A nanobody against a RelE/ParE family toxin

The surface this nanobody covers combines helix and strand, with aliphatic side chains lying among several arginines. It belongs to a type II toxin-antitoxin system RelE/ParE family toxin from the Terrabacteria group.

Target sequence: MASYRVSVDRQARKEIRRLPGDMRQRVIRILRALEKKPRPHTGHLLDTAKAGIELDAGVDLYRIRMESWRIVYVIEDEWELITVPAIRKRPPYQYEDLEGLMGRV

Starting nanobody: QVQLVETGGGLVQPGGSLRLSCTASGFTFGFAIMNWVRQAPGKGLEWLSGIDPGRGWTSYADSVKGRFTISRDNAKNTLYLQMNSLQPDDTAVYFCARDSVGLGLGSIDYWGQGTQVTVSS

In silico complex, binder last:
Amino acid sequence: MASYRVSVDRQARKEIRRLPGDMRQRVIRILRALEKKPRPHTGHLLDTAKAGIELDAGVDLYRIRMESWRIVYVIEDEWELITVPAIRKRPPYQYEDLEGLMGRV
Amino acid sequence: QVQLVETGGGLVQPGGSLRLSCTASGFTFGFAIMNWVRQAPGKGLEWLSGIDPGRGWTSYADSVKGRFTISRDNAKNTLYLQMNSLQPDDTAVYFCARDSVGLGLGSIDYWGQGTQVTVSS
């Protein structure tokens, strides 16, 4: 059975720690579930070309909506790796900082 | 199966030092976030320290910062906790733990059996 490794960046951990306790536990549950199902039906592939974000081939940027919050994450199928750089409140235009959070700066 | 086995506990005088070890098996140790957690008699769990994969970032609870040092040897699949300047209120069972997403207690998915540390004159 394929299982992805989930790596939560330190900035995302800080953001999760500041969530209300019920939302924090929901985020932890969602992230653990990604190990077995990296592309759940509740998730959406982000259009990185429209956002002006360049990703390597075979790298997807996904989000899962959780009330007013978004869990944004990167899937690298080649490495069976999921990286979670951010938890974002519903701002329509904040994806530009993801390149910096992904450690590409 | 994931296994975490702690060693190095014991009786020590106030002001003394101990080094705890945790040998890991059943998973790729070098990719794991690892924690130390303790439980004093009659108390709840207290997260002490975490270390990210590889030679990654370390973090400490305020209660142990400056006295305790977490480290890892990925070639030996071993996690360490160097404990200096021990005081009686450090008396506890110390657990090695694997932290699935790096949030400490709320995200620990595997625990060792624990090793007793007793600080007494």

Every structure and outcome here is computed, and none is measured in an experiment. Numbering is sequential along each chain, with no antibody scheme. Each step mutates the template, meaning the best binder so far.

At the start, the binder's CDR3 loop meets target V8, R13, I16, R17, R24, I28 and R32. From CDR2, binder D52 forms a salt bridge with target R13, and binder W57 rests on target R10.

1. G102Y puts tyrosine in place of a CDR3 glycine that makes a backbone hydrogen bond to target R17. Does it sacrifice binding strength? Result: Yes, predicted strength falls, and the template stays. The variant cannot be placed reliably; perhaps the loop has no room for a ring here.

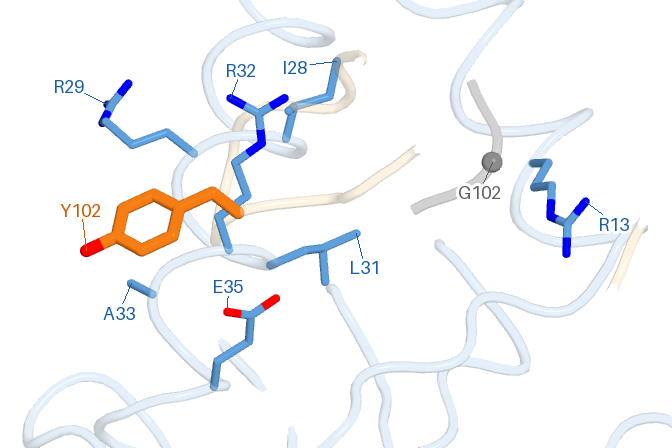
G102Y is overlaid on the template's pose near target R13, I28 and R32, with the old side chain gray, the new one orange and target residues blue. These views use one predicted model apiece and draw its polar contacts as dashes; the text follows the consensus of the predictions, so the two can differ.

2. L103V shortens a CDR3 leucine that lies against target R13, I16, R17 and I28 and makes a backbone hydrogen bond to R24. Would this variant lose grip? Result: Yes, its modelled grip loosens, so leucine stays. No dependable pose emerges, but valine may be too short to span that helical patch.

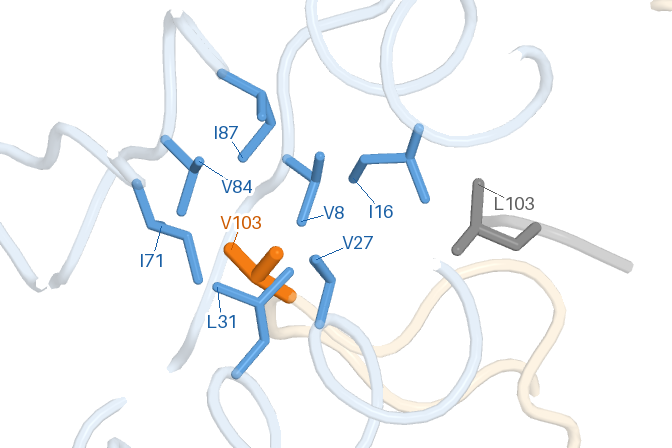
L103V is overlaid on the template's pose, with target V8, I16 and L31.

3. V101L lengthens a CDR3 valine that touches target V8. Does the variant bind less or more avidly than the template? Result: More avidly, by prediction, and it becomes the template. Leucine reaches target V6, V8, I28 and L31. Covering more hydrophobic surface plausibly outweighs the contacts lost, binder F31 with target R5 and binder L103 with target R17.

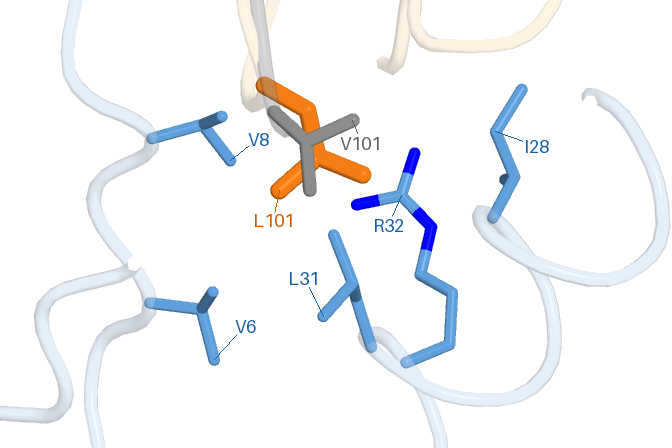
V101L is shown among target V6, V8, I28 and L31.

4. G102Y, now beside binder L101, again replaces the glycine hydrogen-bonded to target R17. Is it an upgrade? Result: No, it is a large predicted downgrade, with no trustworthy pose, and is dropped. A different neighbour apparently does not make the ring acceptable.

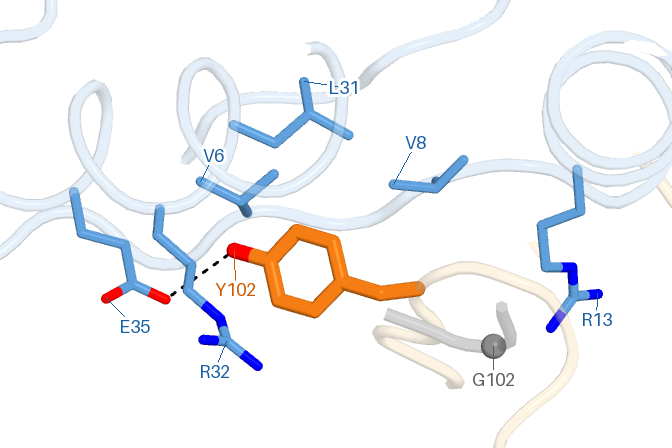
G102Y is shown with target V8, R13 and R32.

5. G102R exchanges that glycine, the partner of target R17, for a long, positive side chain. Does it sacrifice binding strength? Result: Yes, much predicted strength is lost, and glycine stays. The placement is uncertain, though both bulk and repulsion from the target's arginines could contribute.

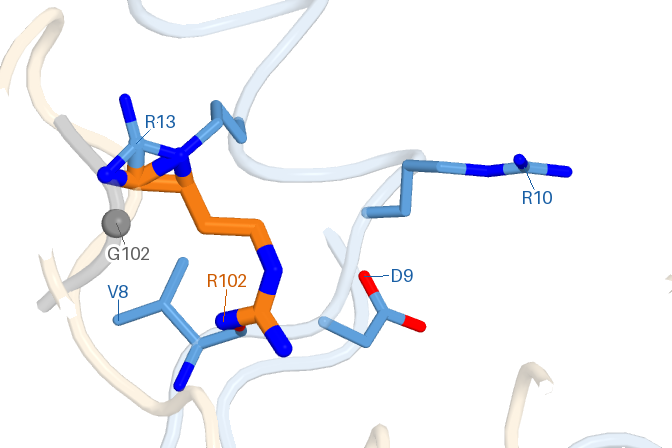
G102R is shown with target V8, D9, R10 and R13.

6. G102Q puts a neutral, polar side chain on the same glycine by target R17. Would this variant lose grip? Result: Yes, its computed grip loosens greatly, and the template holds. It finds no convincing pose even without a charge, so repulsion alone seems unable to explain this position.

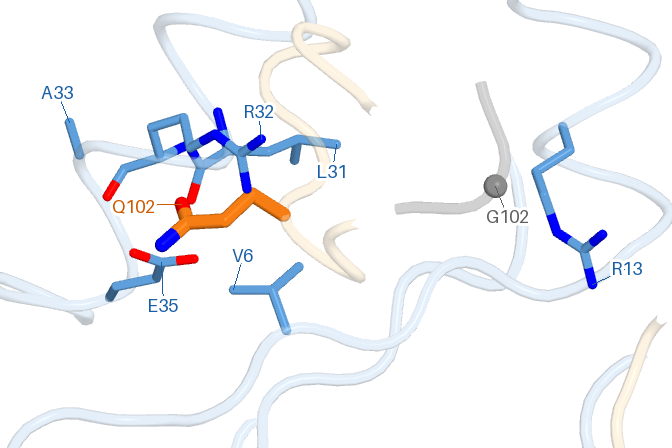
G102Q is overlaid on the template's pose near target R13, L31 and R32.

7. L101H and L103Y together replace the leucine touching target V6, V8, I28 and L31 and the leucine touching target R13, I16 and I28. Does this variant bind less or more avidly? Result: Far less avidly, the prediction says, so both leucines remain. The pose is unresolved. Rigid, partly polar rings may fit these patches poorly, but neither mutation can be blamed separately.

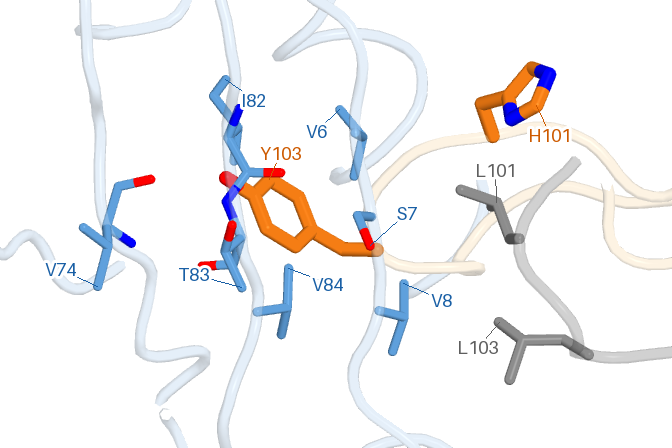
L101H and L103Y are overlaid on the template's pose, with target V6, S7 and V8.

8. G102D brings a negative charge to the glycine position bonded to target R17. Is it an upgrade? Result: No, it is a steep computed downgrade without a reliable pose, and is discarded. Since even a complementary charge fails, the site probably needs glycine's small size or backbone freedom.

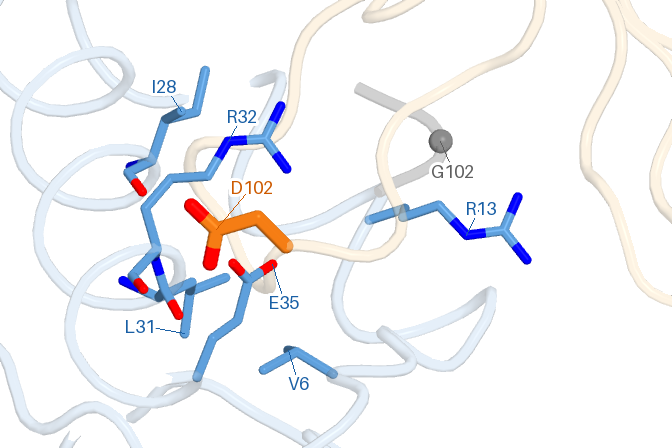
G102D is overlaid on the template's pose near target R13, I28 and R32.

9. L101Q substitutes an amide for the leucine against target V6, V8, I28 and L31. Does it sacrifice binding strength? Result: Yes, predicted strength drops sharply, and the template is unchanged. The new contacts are uncertain, but these hydrocarbon side chains would offer an amide no hydrogen bonds to replace those with water.

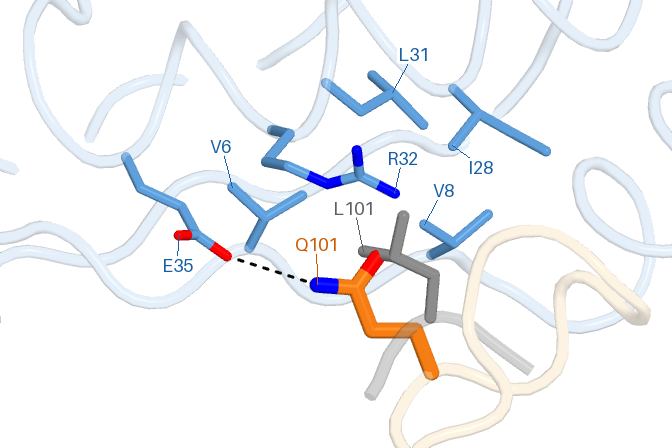
L101Q is shown among target V6, V8, I28 and L31.

10. S100F trades a CDR3 serine, hydrogen-bonded to target R32, for an aromatic ring. Would this variant lose grip? Result: No, its modelled grip tightens, and F100 is carried forward. The ring contacts target V6, L31, R32 and E35, and binder F31 regains target R5. Binder L101 leaves target V6, and binder S107 loses a backbone hydrogen bond to target R32. Broad packing across strand and helix seems worth more than the lost bonds.

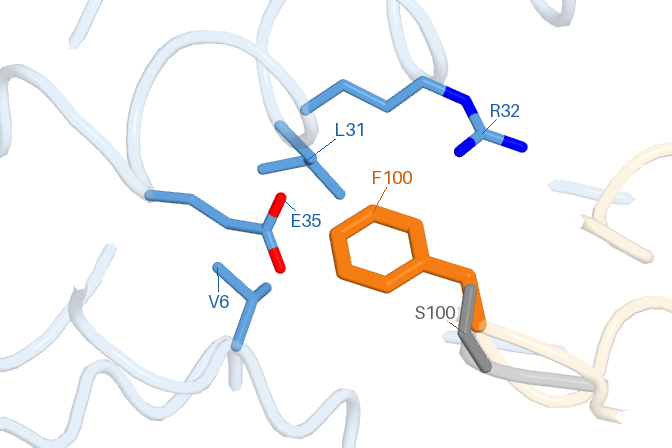
S100F is shown with target V6, L31, R32 and E35.

11. F31N replaces a CDR1 ring resting on target R5, while L101V shortens the leucine touching target V8, I28 and L31. Does this variant bind less or more avidly? Result: More avidly, as computed, and both mutations enter the template. N31 still touches target R5, while V101 touches target V8 and makes a backbone hydrogen bond to R13. Binder L103 regains target R17, and binder D109 meets target R32, with binder R98 close by. The loop may settle differently with valine beside F100, though neither mutation can take the credit alone.

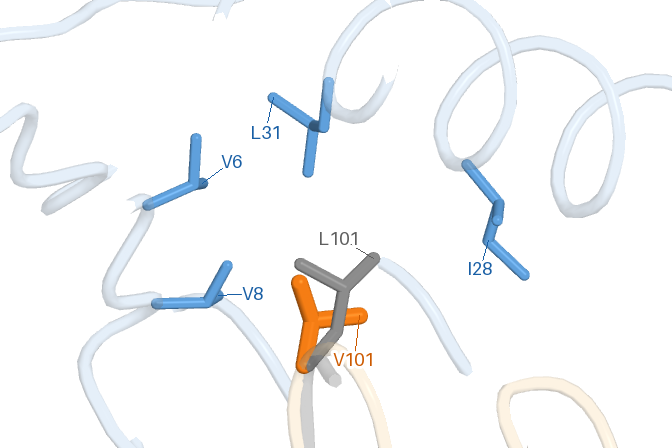
L101V is shown with target V6, V8, I28 and L31.

12. G102E and G106L replace two CDR3 glycines, the first bonded to target R17 and the second just brushing target Q25 and I28. Is the pair an upgrade? Result: No, it is a large predicted downgrade, and both glycines stay. E102 keeps the backbone bond and adds a salt bridge to target R13, while L106 makes only glancing contact. However, binder D52 and V101 lose their bonds to target R13, and binder W57 leaves target R10. The new bridge may displace better interactions, although G106L could share the blame.

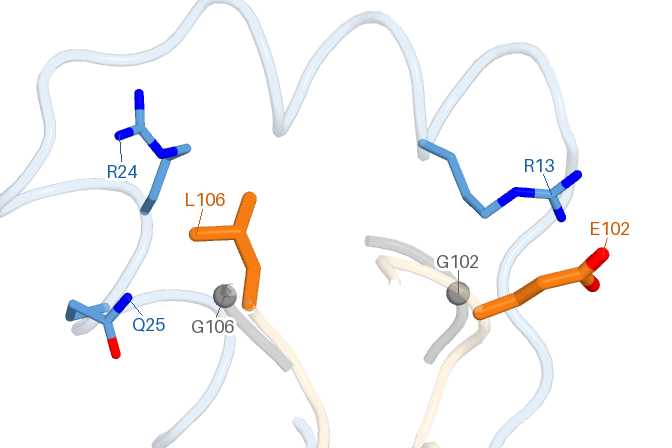
G102E and G106L are shown with target R13, R24 and Q25.

13. N31F changes the asparagine on target R5, and F100I replaces the ring against target V6, L31, R32 and E35. Do they sacrifice binding strength? Result: Yes, the expected loss is large, and neither is kept. No secure pose is found. Branched isoleucine may cover the patch less well than a flat ring, but its effect is not isolated.

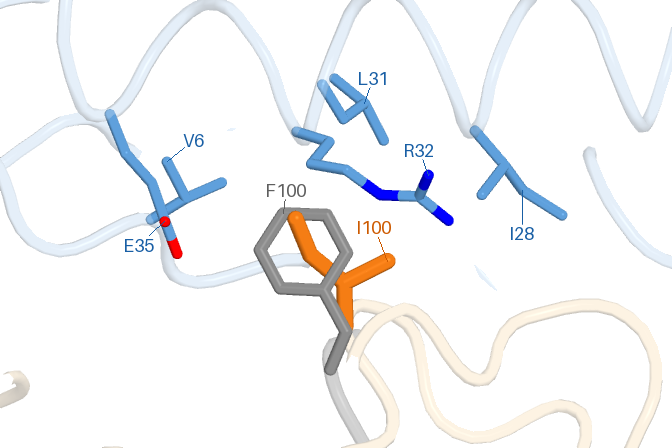
F100I is shown with target V6, L31, R32 and E35.

14. F100N alone swaps the ring on target V6, L31, R32 and E35 for a small amide. Would this variant lose grip? Result: Yes, its predicted grip loosens greatly, and F100 remains. The geometry is uncertain, but serine and asparagine both trail phenylalanine, suggesting that a large nonpolar face matters.

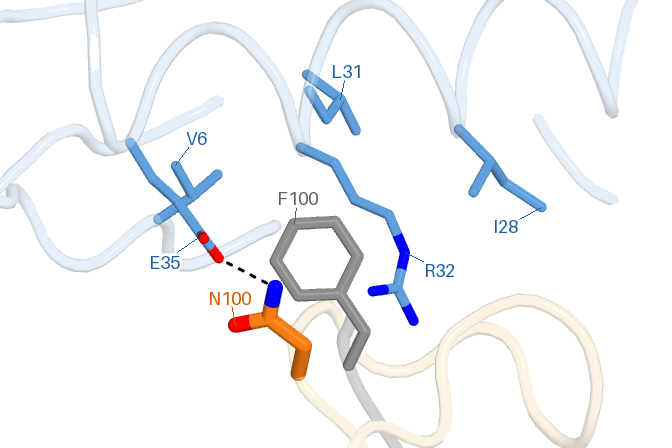
F100N is shown among target V6, I28, L31 and R32.

15. I33S changes a CDR1 isoleucine that grazes target R13, and V101L enlarges the valine that touches target V8 and bonds to R13. Does this variant bind less or more avidly? Result: Far less avidly, by prediction, so the template stands. S33 still grazes target R13, while L101 reaches target V6, V8, I28 and L31 without the backbone bond. Leucine helps in step 3, so it may now crowd binder F100, or I33 may support the binder's loops. The contacts do not settle which.

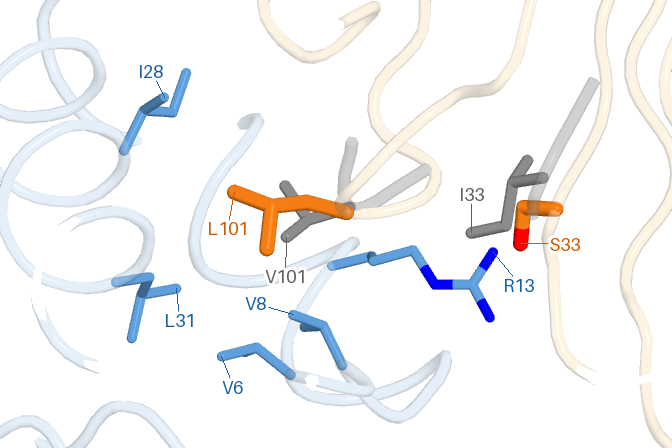
I33S and V101L are shown with target V6, V8, R13 and L31.

16. R98E reverses the charge of a CDR3 arginine lying near the likewise positive target R32. Is it an upgrade? Result: No, it is a severe computed downgrade with no credible pose, and R98 stays. The contacts do not explain this. Possibly the arginine holds CDR3 in shape.

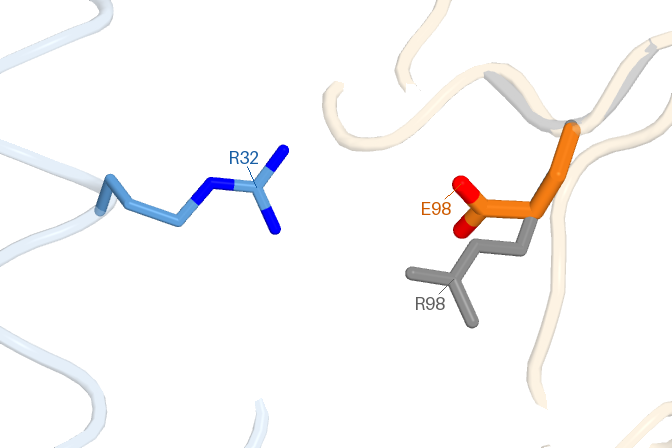
R98E is overlaid on the template's pose beside target R32.

The best design is the template from step 11: QVQLVETGGGLVQPGGSLRLSCTASGFTFGNAIMNWVRQAPGKGLEWLSGIDPGRGWTSYADSVKGRFTISRDNAKNTLYLQMNSLQPDDTAVYFCARDFVGLGLGSIDYWGQGTQVTVSS

It differs from the start by F31N and S100F, with position 101 back at valine. It is predicted to bind far better than the start, and its modelled interface is moderately confident.

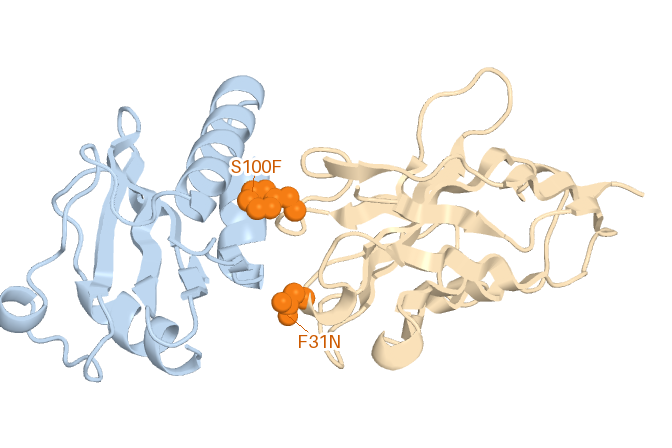
The final complex shows the target in pale blue and the binder in pale orange, with side chains that differ from the start as orange spheres.

What, then, does this target want from a binder? The predictions favor a hydrophobic stretch of CDR3: phenylalanine at 100 over target V6, L31, R32 and E35, an aliphatic residue at 101 on target V8, glycine at 102 by target R17, and leucine at 103 against target I16 and I28. At binder position 101, leucine is preferred beside S100, while valine accompanies F100 and N31 in the best design.

Around this core, binder N31 touches target R5 and binder W57 touches target R10. Salt bridges join binder D52 to target R10 and R13, and binder D109 to target R32, though neither acid is tested by mutation. The predictions disfavor giving binder position 102 a side chain, putting polar residues at 100 or 101, shortening L103, and adding acids at 98 or 102 merely because target arginines are near.